Scientist: Which surface of the target does the binder cover?

Colleague: A patch of helices and adjoining loops on a bacterial MerR family regulator of mercury resistance, mixing charged side chains with hydrophobic ones.

Scientist: The target sequence is: MSYCLSIGALARRTGVKVETIRYYEKIGLLAAPARSAGDHRQYREPALRRLVFIRRARELGFTLDEVRELLALADGGGSCQEVKNVALAHLAGVRERIADLQRLAGSLETLTRRCETASGAAGHCPLIDDLLGG

The starting antibody Fv, numbered sequentially along each chain, is: VH: QVKLQQSGAEFVKAGASVKLSCKTSGYTFTDYYMHWVKQSPGQGLEWIGEIYPGSGYTNYNQKFKGKATLTVDKSSSTAYMHLNSLTSEDSAVYYCTSWIGLEPSWGQGTTVTVSS VL: DIELTQSPLSLPVSLGDQASISCTSSQSLLLDGEYNAVHWYLQKPGQSPKLLIYTNSNRASGVPDRFSGSGSGTDFTLKISRVEAADLGIYFCSQTLSSPDTFGGGTKLEIK

A model of the two together, with the target as the first chain:
């Protein structure tokens, strides 16, 4: 005899909102669950595992389309190379964002260093000048 | 290639019944909900209901309970909608549609014309 | 049921104009992150609806970048930056957040 979770219990265990779980069913990321006599959704362990995977991939910044591709590969017996290709495409975007943040950090370091270099004189702080437009 | 091929136009008398079909190919029929949508002449779209072919689970718009019955034949990958007790208000184009992933696929529509 | 209200009902344009179509929901359509469960379709005469935008901001396969969706929560806008003859027809928004799925009443984009 297998046990099952209500949609509320599934949401609490995974941290995924009920409305989001319903949408994942609509678009085929999750299989439709069995229903109780009262028409309430009943989820079994495979649904829990699948939702945990979806949540973790989303936390890593994969889009829903990318998650769908990964699940299709897993469901259809896709190759490790195909999975790697999806992950590499996502990694490229992540690295671009890291580079942007590194450039921002460099700009802030330069700005603060200018303020330190000028601070021994009775000059204006460059941070305030930049914020005020000059 | 995902394809939803609907049955041909229906010309029926008021009070009769009709059964519309939606034959699918290019995806795993049992893994996705099939939806049915009504478009009345010059009007917007109304969602009739859904069926999950893998289990036979159905959910209907309350407006269409008692009017529409959704079924599937898994062996032929075909969805059906039965409309009973037809009136002139049932004259419309009926679509099947399925969300295969993030983008829905639509059938070409079946025109039902109900005469008095 | 979630009600979707589109405006305008008719939108006459010249080719090359920008067009904007509004869809307002009776309740929030917000999903995970920035996704909203609102979608935009174009229906040309004699054809089934064709998806343009899903989840508010994502263009469907083959849809040119002159189409864009914006908004969040309850208020959504479809924009067409340069209208072409192929863009004429009736536009519908739809929501898939909660059953029953519902559709806006449509906006006819036409030459004037």
């Amino acid at each position: 005899m297998s046990y099952c979770l209500s949609i509320g219990a599934l949401a609490r265990r995974t941290g995924v909102k009920v409305e989001t779980i319903r949408y994942y069913e609509k678009i085929g990321l999750l299989a439709a669950p069995a229903r109780s006599a009262g028409d309430h959704r009943q989820y079994r362990e495979p649904a829990l595992r699948r939702l945990v995977f979806i949540r973790r991939a989303r936390e890593l910044g994969f889009t829903l389309d990318e998650v769908r591709e990964l699940l299709a590969l897993a469901d259809g017996g896709g190759s490790c190379q195909e999975v790697k290709n999806v992950a590499l495409a996502h990694l490229a975007g992540v690295r671009e964002r890291i580079a942007d943040l590194q450039r921002l950090a460099g700009s802030l370091e330069t700005l603060t260093r200018r303020c330190e270099t000028a601070s021994g004189a009775a000059g204006h702080c460059p941070l305030i000048d930049d914020l005020l437009g000059g | 290639q995902v394809k939803l091929q609907q049955s041909g136009a229906e010309f029926v008398k008021a009070g009769a019944s009709v059964k519309l079909s939606c034959k699918t190919s290019g995806y795993t029929f049992t893994d996705y909900y099939m939806h049915w949508v009504k478009q009345s002449p010059g009007q917007g779209l109304e969602w009739i209901g859904e069926i999950y072919p893998g289990s036979g689970y159905t959910n209907y718009n309350q407006k269409f309970k008692g009017k529409a019955t959704l079924t599937v034949d898994k062996s032929s990958s075909t969805a059906y909608m039965h409309l009973n007790s037809l009136t002139s208000e049932d004259s419309a184009v009926y679509y099947c549609t399925s969300w295969i992933g993030l983008e829905p696929s639509w059938g070409q529509g079946t025109t039902v014309t109900v005469s008095s | 049921d979630i009600e979707l209200t589109q405006s305008p009902l008719s939108l006459p344009v010249s080719l090359g104009d920008q067009a904007s179509i509004s869809c307002t929901s009776s309740q929030s359509l917000l999903l995970d992150g920035e996704y909203n469960a609102v979608h935009w379709y174009l229906q040309k005469p004699g054809q089934s609806p064709k998806l343009l935008i899903y989840t508010n901001s994502n263009r469907a396969s083959g849809v040119p970048d002159r189409f864009s969706g914006s908004g969040s929560g309850t208020d959504f806008t479809l924009k067409i930056s340069r209208v072409e003859a192929a863009d004429l027809g009736i536009y519908f928004c739809s929501q898939t957040l909660s059953s029953p799925d519902t559709f806006g009443g449509g906006t006819k984009l036409e030459i004037k």

Colleague: All structures and binding effects here are computed predictions, not measurements.

Scientist: What happens with heavy-chain tyrosine 52 to lysine, plus light-chain leucine 31 to isoleucine and aspartate 32 to methionine?

Colleague: The design underperforms the start in silico. The original residues contact target Ala32, Tyr23 and Tyr24 respectively, and the aspartate also pairs with target Arg58. Methionine cannot form that salt bridge, but with no reliable pose, the cause is uncertain.

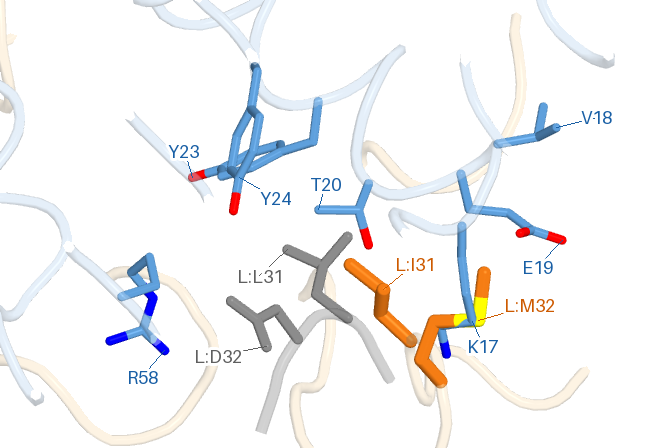
Light-chain leucine 31 to isoleucine and aspartate 32 to methionine, overlaid on the earlier pose near target Tyr23, Tyr24 and Arg58, with old side chains gray, new ones orange and target residues blue. Dashes in these pictures mark polar contacts in a single prediction; the text follows the consensus of the predictions, so the two can differ.

Scientist: And heavy-chain glycine 101 to alanine with leucine 102 to serine, in CDR-H3?

Colleague: It is expected to be a weaker binder, and its placement is unclear. Gly101 only grazes the target, but Leu102 rests against target Ile27, Leu64 and Asp65. Small, polar serine probably covers that largely hydrophobic spot poorly.

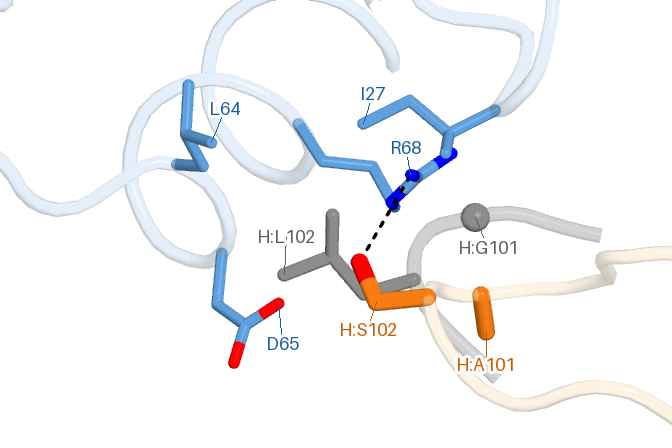
Heavy-chain glycine 101 to alanine and leucine 102 to serine, near target Ile27, Leu64, Asp65 and Arg68.

Scientist: What about light-chain leucine 31 to serine alone?

Colleague: That also underperforms the start in silico, without a dependable pose. This CDR-L1 leucine lies against target Tyr23, so the ring seems to favor a nonpolar neighbor.

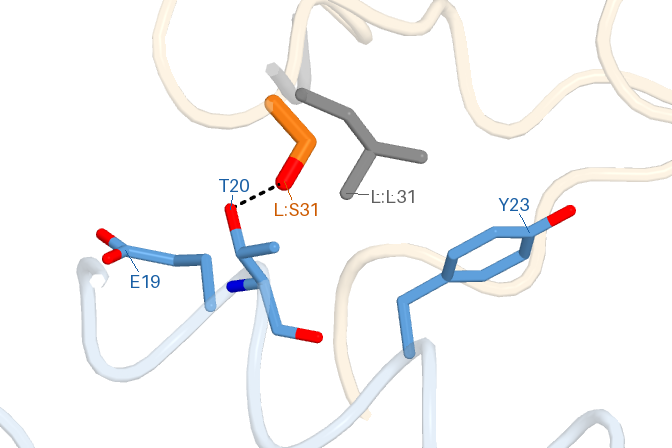
Light-chain leucine 31 to serine, near target Glu19, Thr20 and Tyr23.

Scientist: How about heavy-chain histidine 35 to tyrosine and tyrosine 57 to glutamate?

Colleague: This is expected to be a much stronger binder and becomes the current lead. Where histidine hardly reaches target Lys26, Tyr35 leans on it and hydrogen-bonds to its backbone. Glu57 replaces tyrosine's hydrogen bond and packing at target Arg35 with a salt bridge, though near the like-charged target Asp39. Either substitution could drive the gain, which comes despite light-chain Asp32 losing target Tyr24 and Arg58.

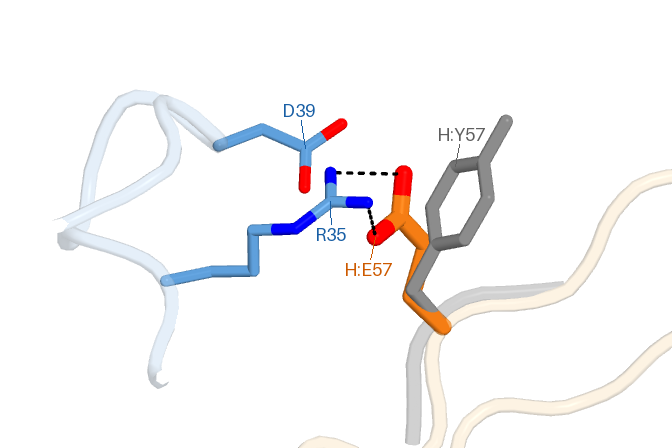
Heavy-chain tyrosine 57 to glutamate near target Arg35 and Asp39, with the old binder overlaid on the new pose.

Scientist: Next, heavy-chain serine 55 to aspartate and leucine 102 to valine, with light-chain tyrosine 54 to threonine?

Colleague: In silico it greatly underperforms the current lead, and no pose is trustworthy. Ser55 touches target Arg35, while Leu102 and framework Tyr54 both cover target Leu64. Shortening both may leave that leucine exposed.

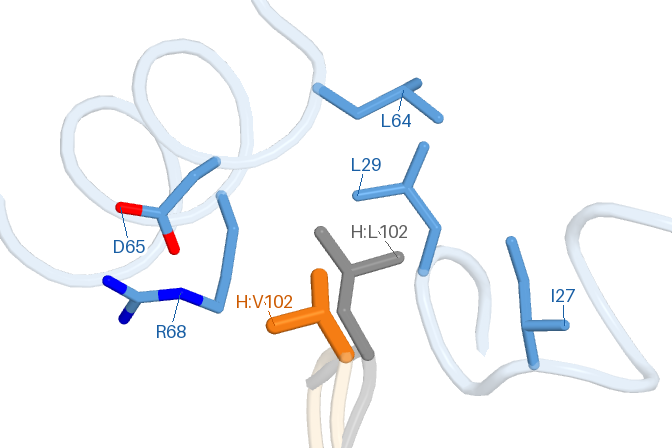
Heavy-chain leucine 102 to valine, overlaid on the earlier pose near target Ile27, Leu29, Leu64 and Arg68.

Scientist: And heavy-chain tyrosine 52 to asparagine?

Colleague: It outperforms the current lead in silico and replaces it. The CDR-H2 tyrosine lies against target Ala32 and Pro33, hydrogen-bonding to their backbone; asparagine keeps only the Pro33 bond. A compact, neutral amide may suit this loop, though the contacts alone don't explain the gain.

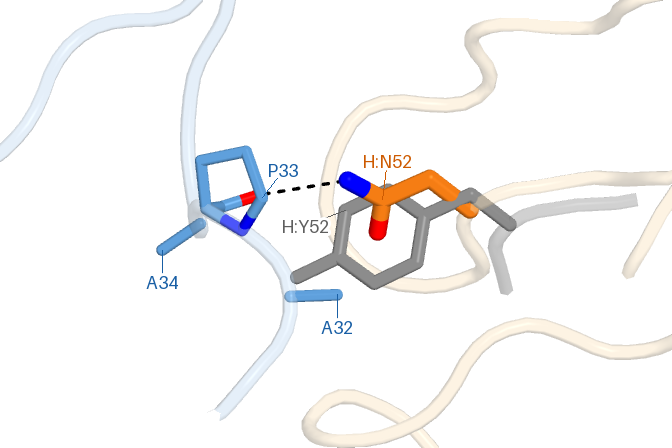
Heavy-chain tyrosine 52 to asparagine, beside target Ala32, Pro33 and Ala34.

Scientist: What of heavy-chain tyrosine 35 to phenylalanine with light-chain tyrosine 54 to glutamate?

Colleague: A much weaker binder is expected. Phenylalanine still touches target Lys26 but lacks the hydroxyl that bonds to its backbone. Glu54 gives up target Leu64, and other contacts with target Lys26 and Tyr23 fade. Both substitutions may contribute.

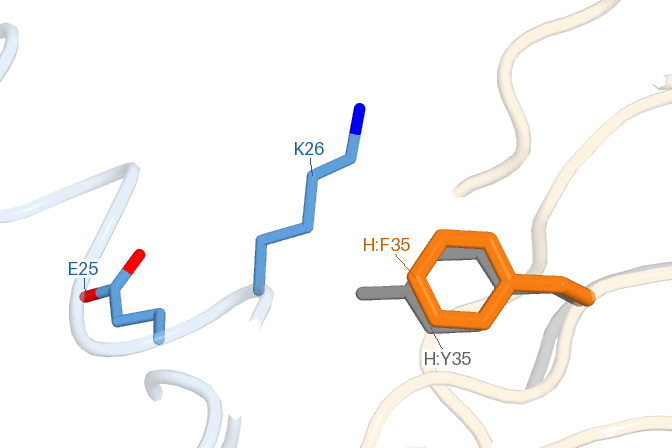
Heavy-chain tyrosine 35 to phenylalanine, beside target Glu25 and Lys26.

Scientist: Then heavy-chain tyrosine 32 to histidine and glutamate 103 to aspartate, with light-chain threonine 55 to isoleucine?

Colleague: It performs about the same in silico, so the current lead stays. His32 loosens the contact with target Gly28, and neither acid at 103 engages the target steadily. Ile55 still touches target Tyr23 but loses threonine's hydrogen bond to it and the contact with target Leu64. A new bond from light-chain Thr96 to target Tyr23 may compensate.

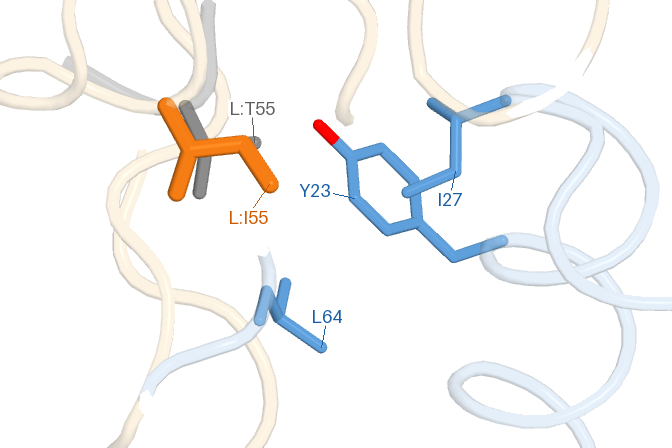
Light-chain threonine 55 to isoleucine, near target Tyr23, Ile27 and Leu64.

Scientist: What about heavy-chain glutamate 50 to aspartate and asparagine 52 to aspartate, with light-chain threonine 55 to arginine?

Colleague: That underperforms badly in silico, with no credible pose. Shortening Glu50 could break its salt bridge to target Lys26, Asp52 brings charge near the target's Pro33 backbone, and arginine may crowd target Tyr23 and Leu64.

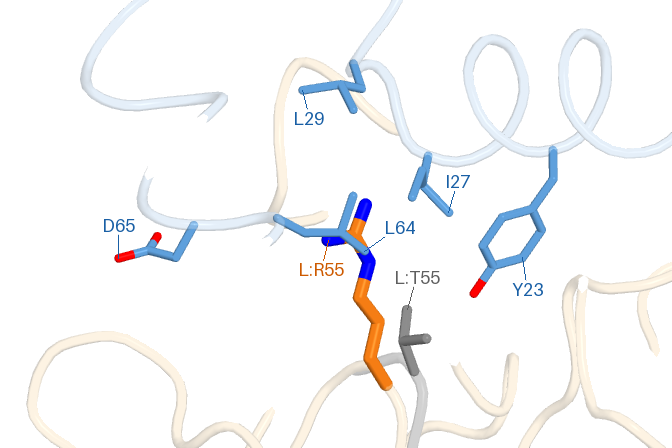
Light-chain threonine 55 to arginine, overlaid on the earlier pose near target Tyr23, Ile27 and Leu64.

Scientist: And heavy-chain asparagine 52 to methionine with light-chain tyrosine 35 to serine?

Colleague: It is expected to be a far weaker binder. Methionine touches target Ala32 but loses the Pro33 backbone bond. The light-chain tyrosine spans target Tyr23, Tyr24, Arg58 and Leu64, whereas serine keeps only a hydrogen bond to Arg58. The blame cannot be divided between them.

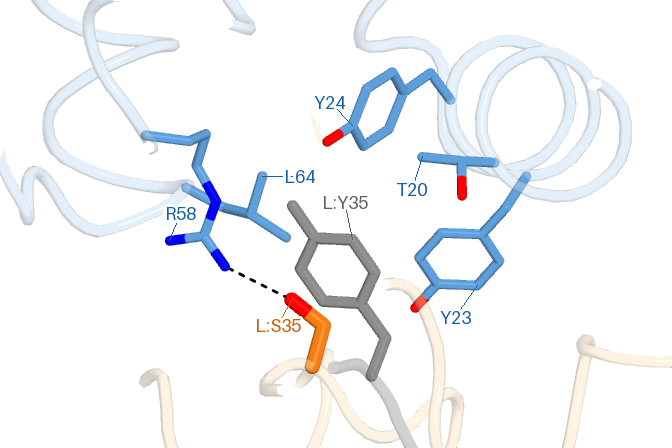
Light-chain tyrosine 35 to serine, near target Tyr23, Tyr24, Arg58 and Leu64.

Scientist: How do heavy-chain aspartate 31 to serine, tyrosine 33 to asparagine and glutamate 57 to aspartate fare?

Colleague: Predicted binding is essentially unchanged, and they are not kept. Ser31 preserves a backbone bond to target Ala32, which needs no particular side chain. Asn33 loses target Glu25 and Arg41, and Asp57 trades a salt bridge, by now with Arg41, for a hydrogen bond to target Ser36. This edge seems tolerant.

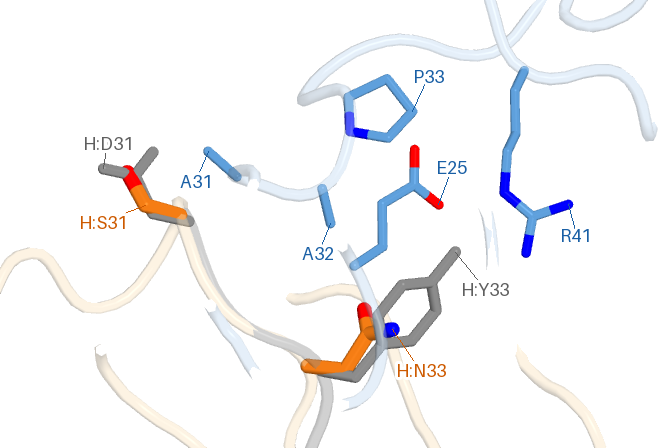
Heavy-chain aspartate 31 to serine and tyrosine 33 to asparagine, near target Glu25, Ala32 and Arg41.

Scientist: And light-chain threonine 96 to valine, in CDR-L3?

Colleague: It roughly matches the current lead in silico and is set aside. Similarly shaped valine keeps the contact with target Lys26 and adds Tyr23, suggesting the hydroxyl is dispensable.

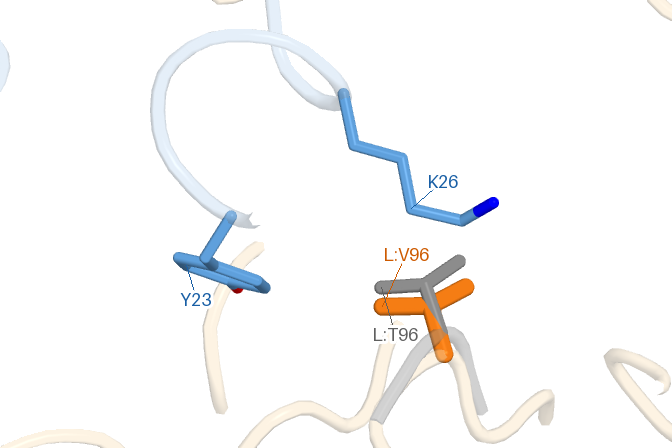
Light-chain threonine 96 to valine, beside target Tyr23 and Lys26.

Scientist: What about heavy-chain tyrosine 33 to alanine, tryptophan 99 to tyrosine and leucine 102 to glycine?

Colleague: The design is expected to be a much weaker binder, with its position unresolved. Tyr33 touches target Glu25 and Ala32, Trp99 covers target Lys26 and Ile27, and Leu102 meets target Ile27, Leu29, Leu64 and Arg68. Shrinking them all probably strips away too much packing.

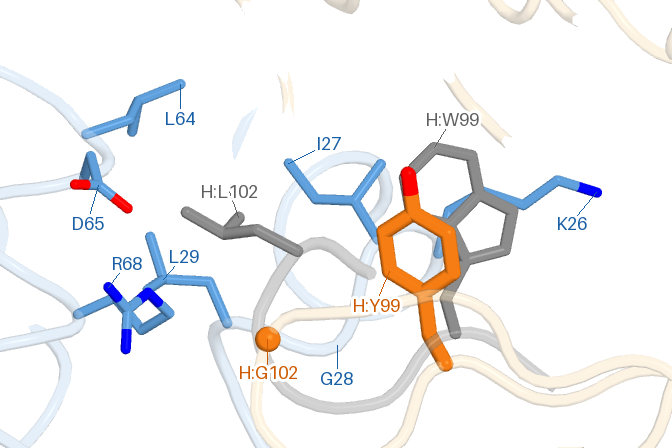
Heavy-chain tryptophan 99 to tyrosine and leucine 102 to glycine, overlaid on the earlier pose near target Lys26, Ile27, Leu29 and Leu64.

Scientist: And heavy-chain tyrosine 33 to tryptophan with light-chain alanine 37 to tyrosine?

Colleague: In silico it underperforms by a wide margin and finds no convincing pose. Ala37 already touches target Tyr23, so a ring may not fit there. Tryptophan could likewise crowd target Glu25 and Ala32.

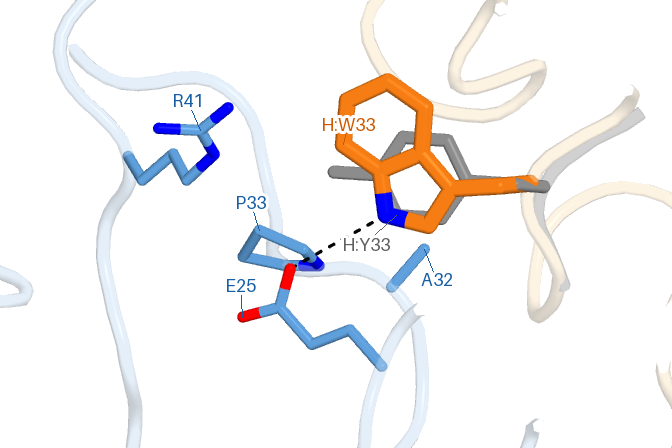
Heavy-chain tyrosine 33 to tryptophan, near target Glu25, Ala32, Pro33 and Arg41.

Scientist: What happens with heavy-chain glutamate 103 to arginine, plus light-chain tyrosine 35 to aspartate and leucine 97 to tyrosine?

Colleague: It outperforms the current lead in silico and takes over. Positions 103 and 97 go from no stable contact to engaging the target: Arg103 pairs with Asp65 and lies against Arg68 despite their like charges, while Tyr97 meets Glu19. Asp35 exchanges tyrosine's broad contacts for a salt bridge to target Arg58, which light-chain Glu34 releases. Charge matching may help, but no substitution is isolated.

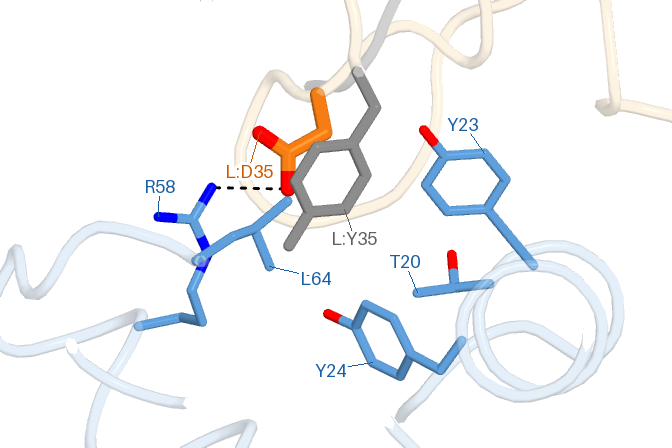
Light-chain tyrosine 35 to aspartate, near target Tyr23, Tyr24, Arg58 and Leu64.

Scientist: And heavy-chain isoleucine 100 to tyrosine with light-chain serine 98 to glutamate?

Colleague: No real change in binding is expected, so the current lead stands. Old and new side chains alike only skim target Gly28 and Lys26 respectively, which probably leaves little to gain.

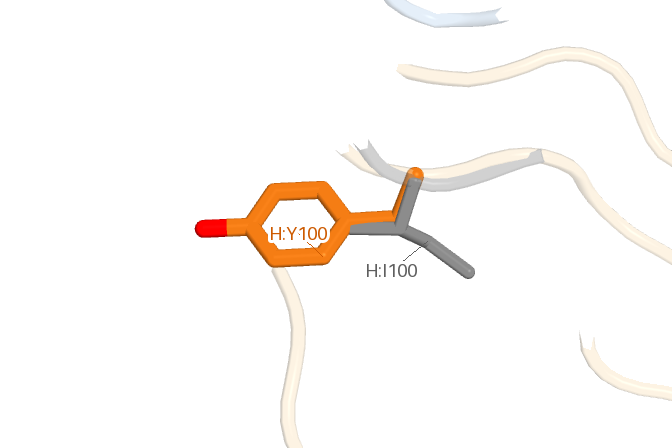
Heavy-chain isoleucine 100 to tyrosine, with no target residue close enough to draw.

Scientist: Which design is best overall?

Colleague: The one carrying heavy-chain Tyr35, Asn52, Glu57 and Arg103 with light-chain Asp35 and Tyr97. It far outperforms the start in silico, with a confidently predicted interface.

Its sequence is: VH: QVKLQQSGAEFVKAGASVKLSCKTSGYTFTDYYMYWVKQSPGQGLEWIGEINPGSGETNYNQKFKGKATLTVDKSSSTAYMHLNSLTSEDSAVYYCTSWIGLRPSWGQGTTVTVSS VL: DIELTQSPLSLPVSLGDQASISCTSSQSLLLDGEDNAVHWYLQKPGQSPKLLIYTNSNRASGVPDRFSGSGSGTDFTLKISRVEAADLGIYFCSQTYSSPDTFGGGTKLEIK

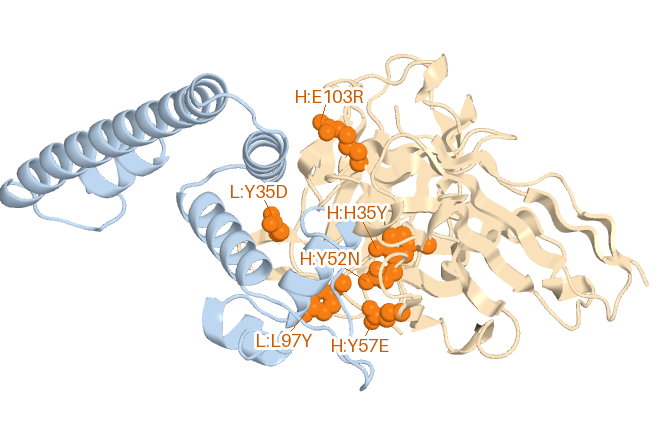
The final complex, with the target pale blue, the binder pale orange and side chains that differ from the start as orange spheres.

Scientist: So what does this target want from a binder?

Colleague: The predictions favor hydrophobic cover for target Ile27 and Leu64, from heavy-chain Trp99 and Leu102 and light-chain Tyr54. Around target Tyr23, they favor light-chain Leu31 and compact residues at light-chain 37 and 55. The target's backbone at Lys26 and Pro33 suits neutral hydrogen-bonding partners, heavy-chain Tyr35 and Asn52.

Opposite charges complete the modelled interface: heavy-chain Glu50, Glu57 and Arg103 meet target Arg22, Arg41 and Asp65, while light-chain Asp35 and Asp101 meet target Arg58 and Lys26. Much of this evidence comes from combined substitutions, but it argues against shrinking heavy-chain Leu102, putting serine at light-chain 31, removing the heavy-chain Tyr35 hydroxyl or crowding target Tyr23.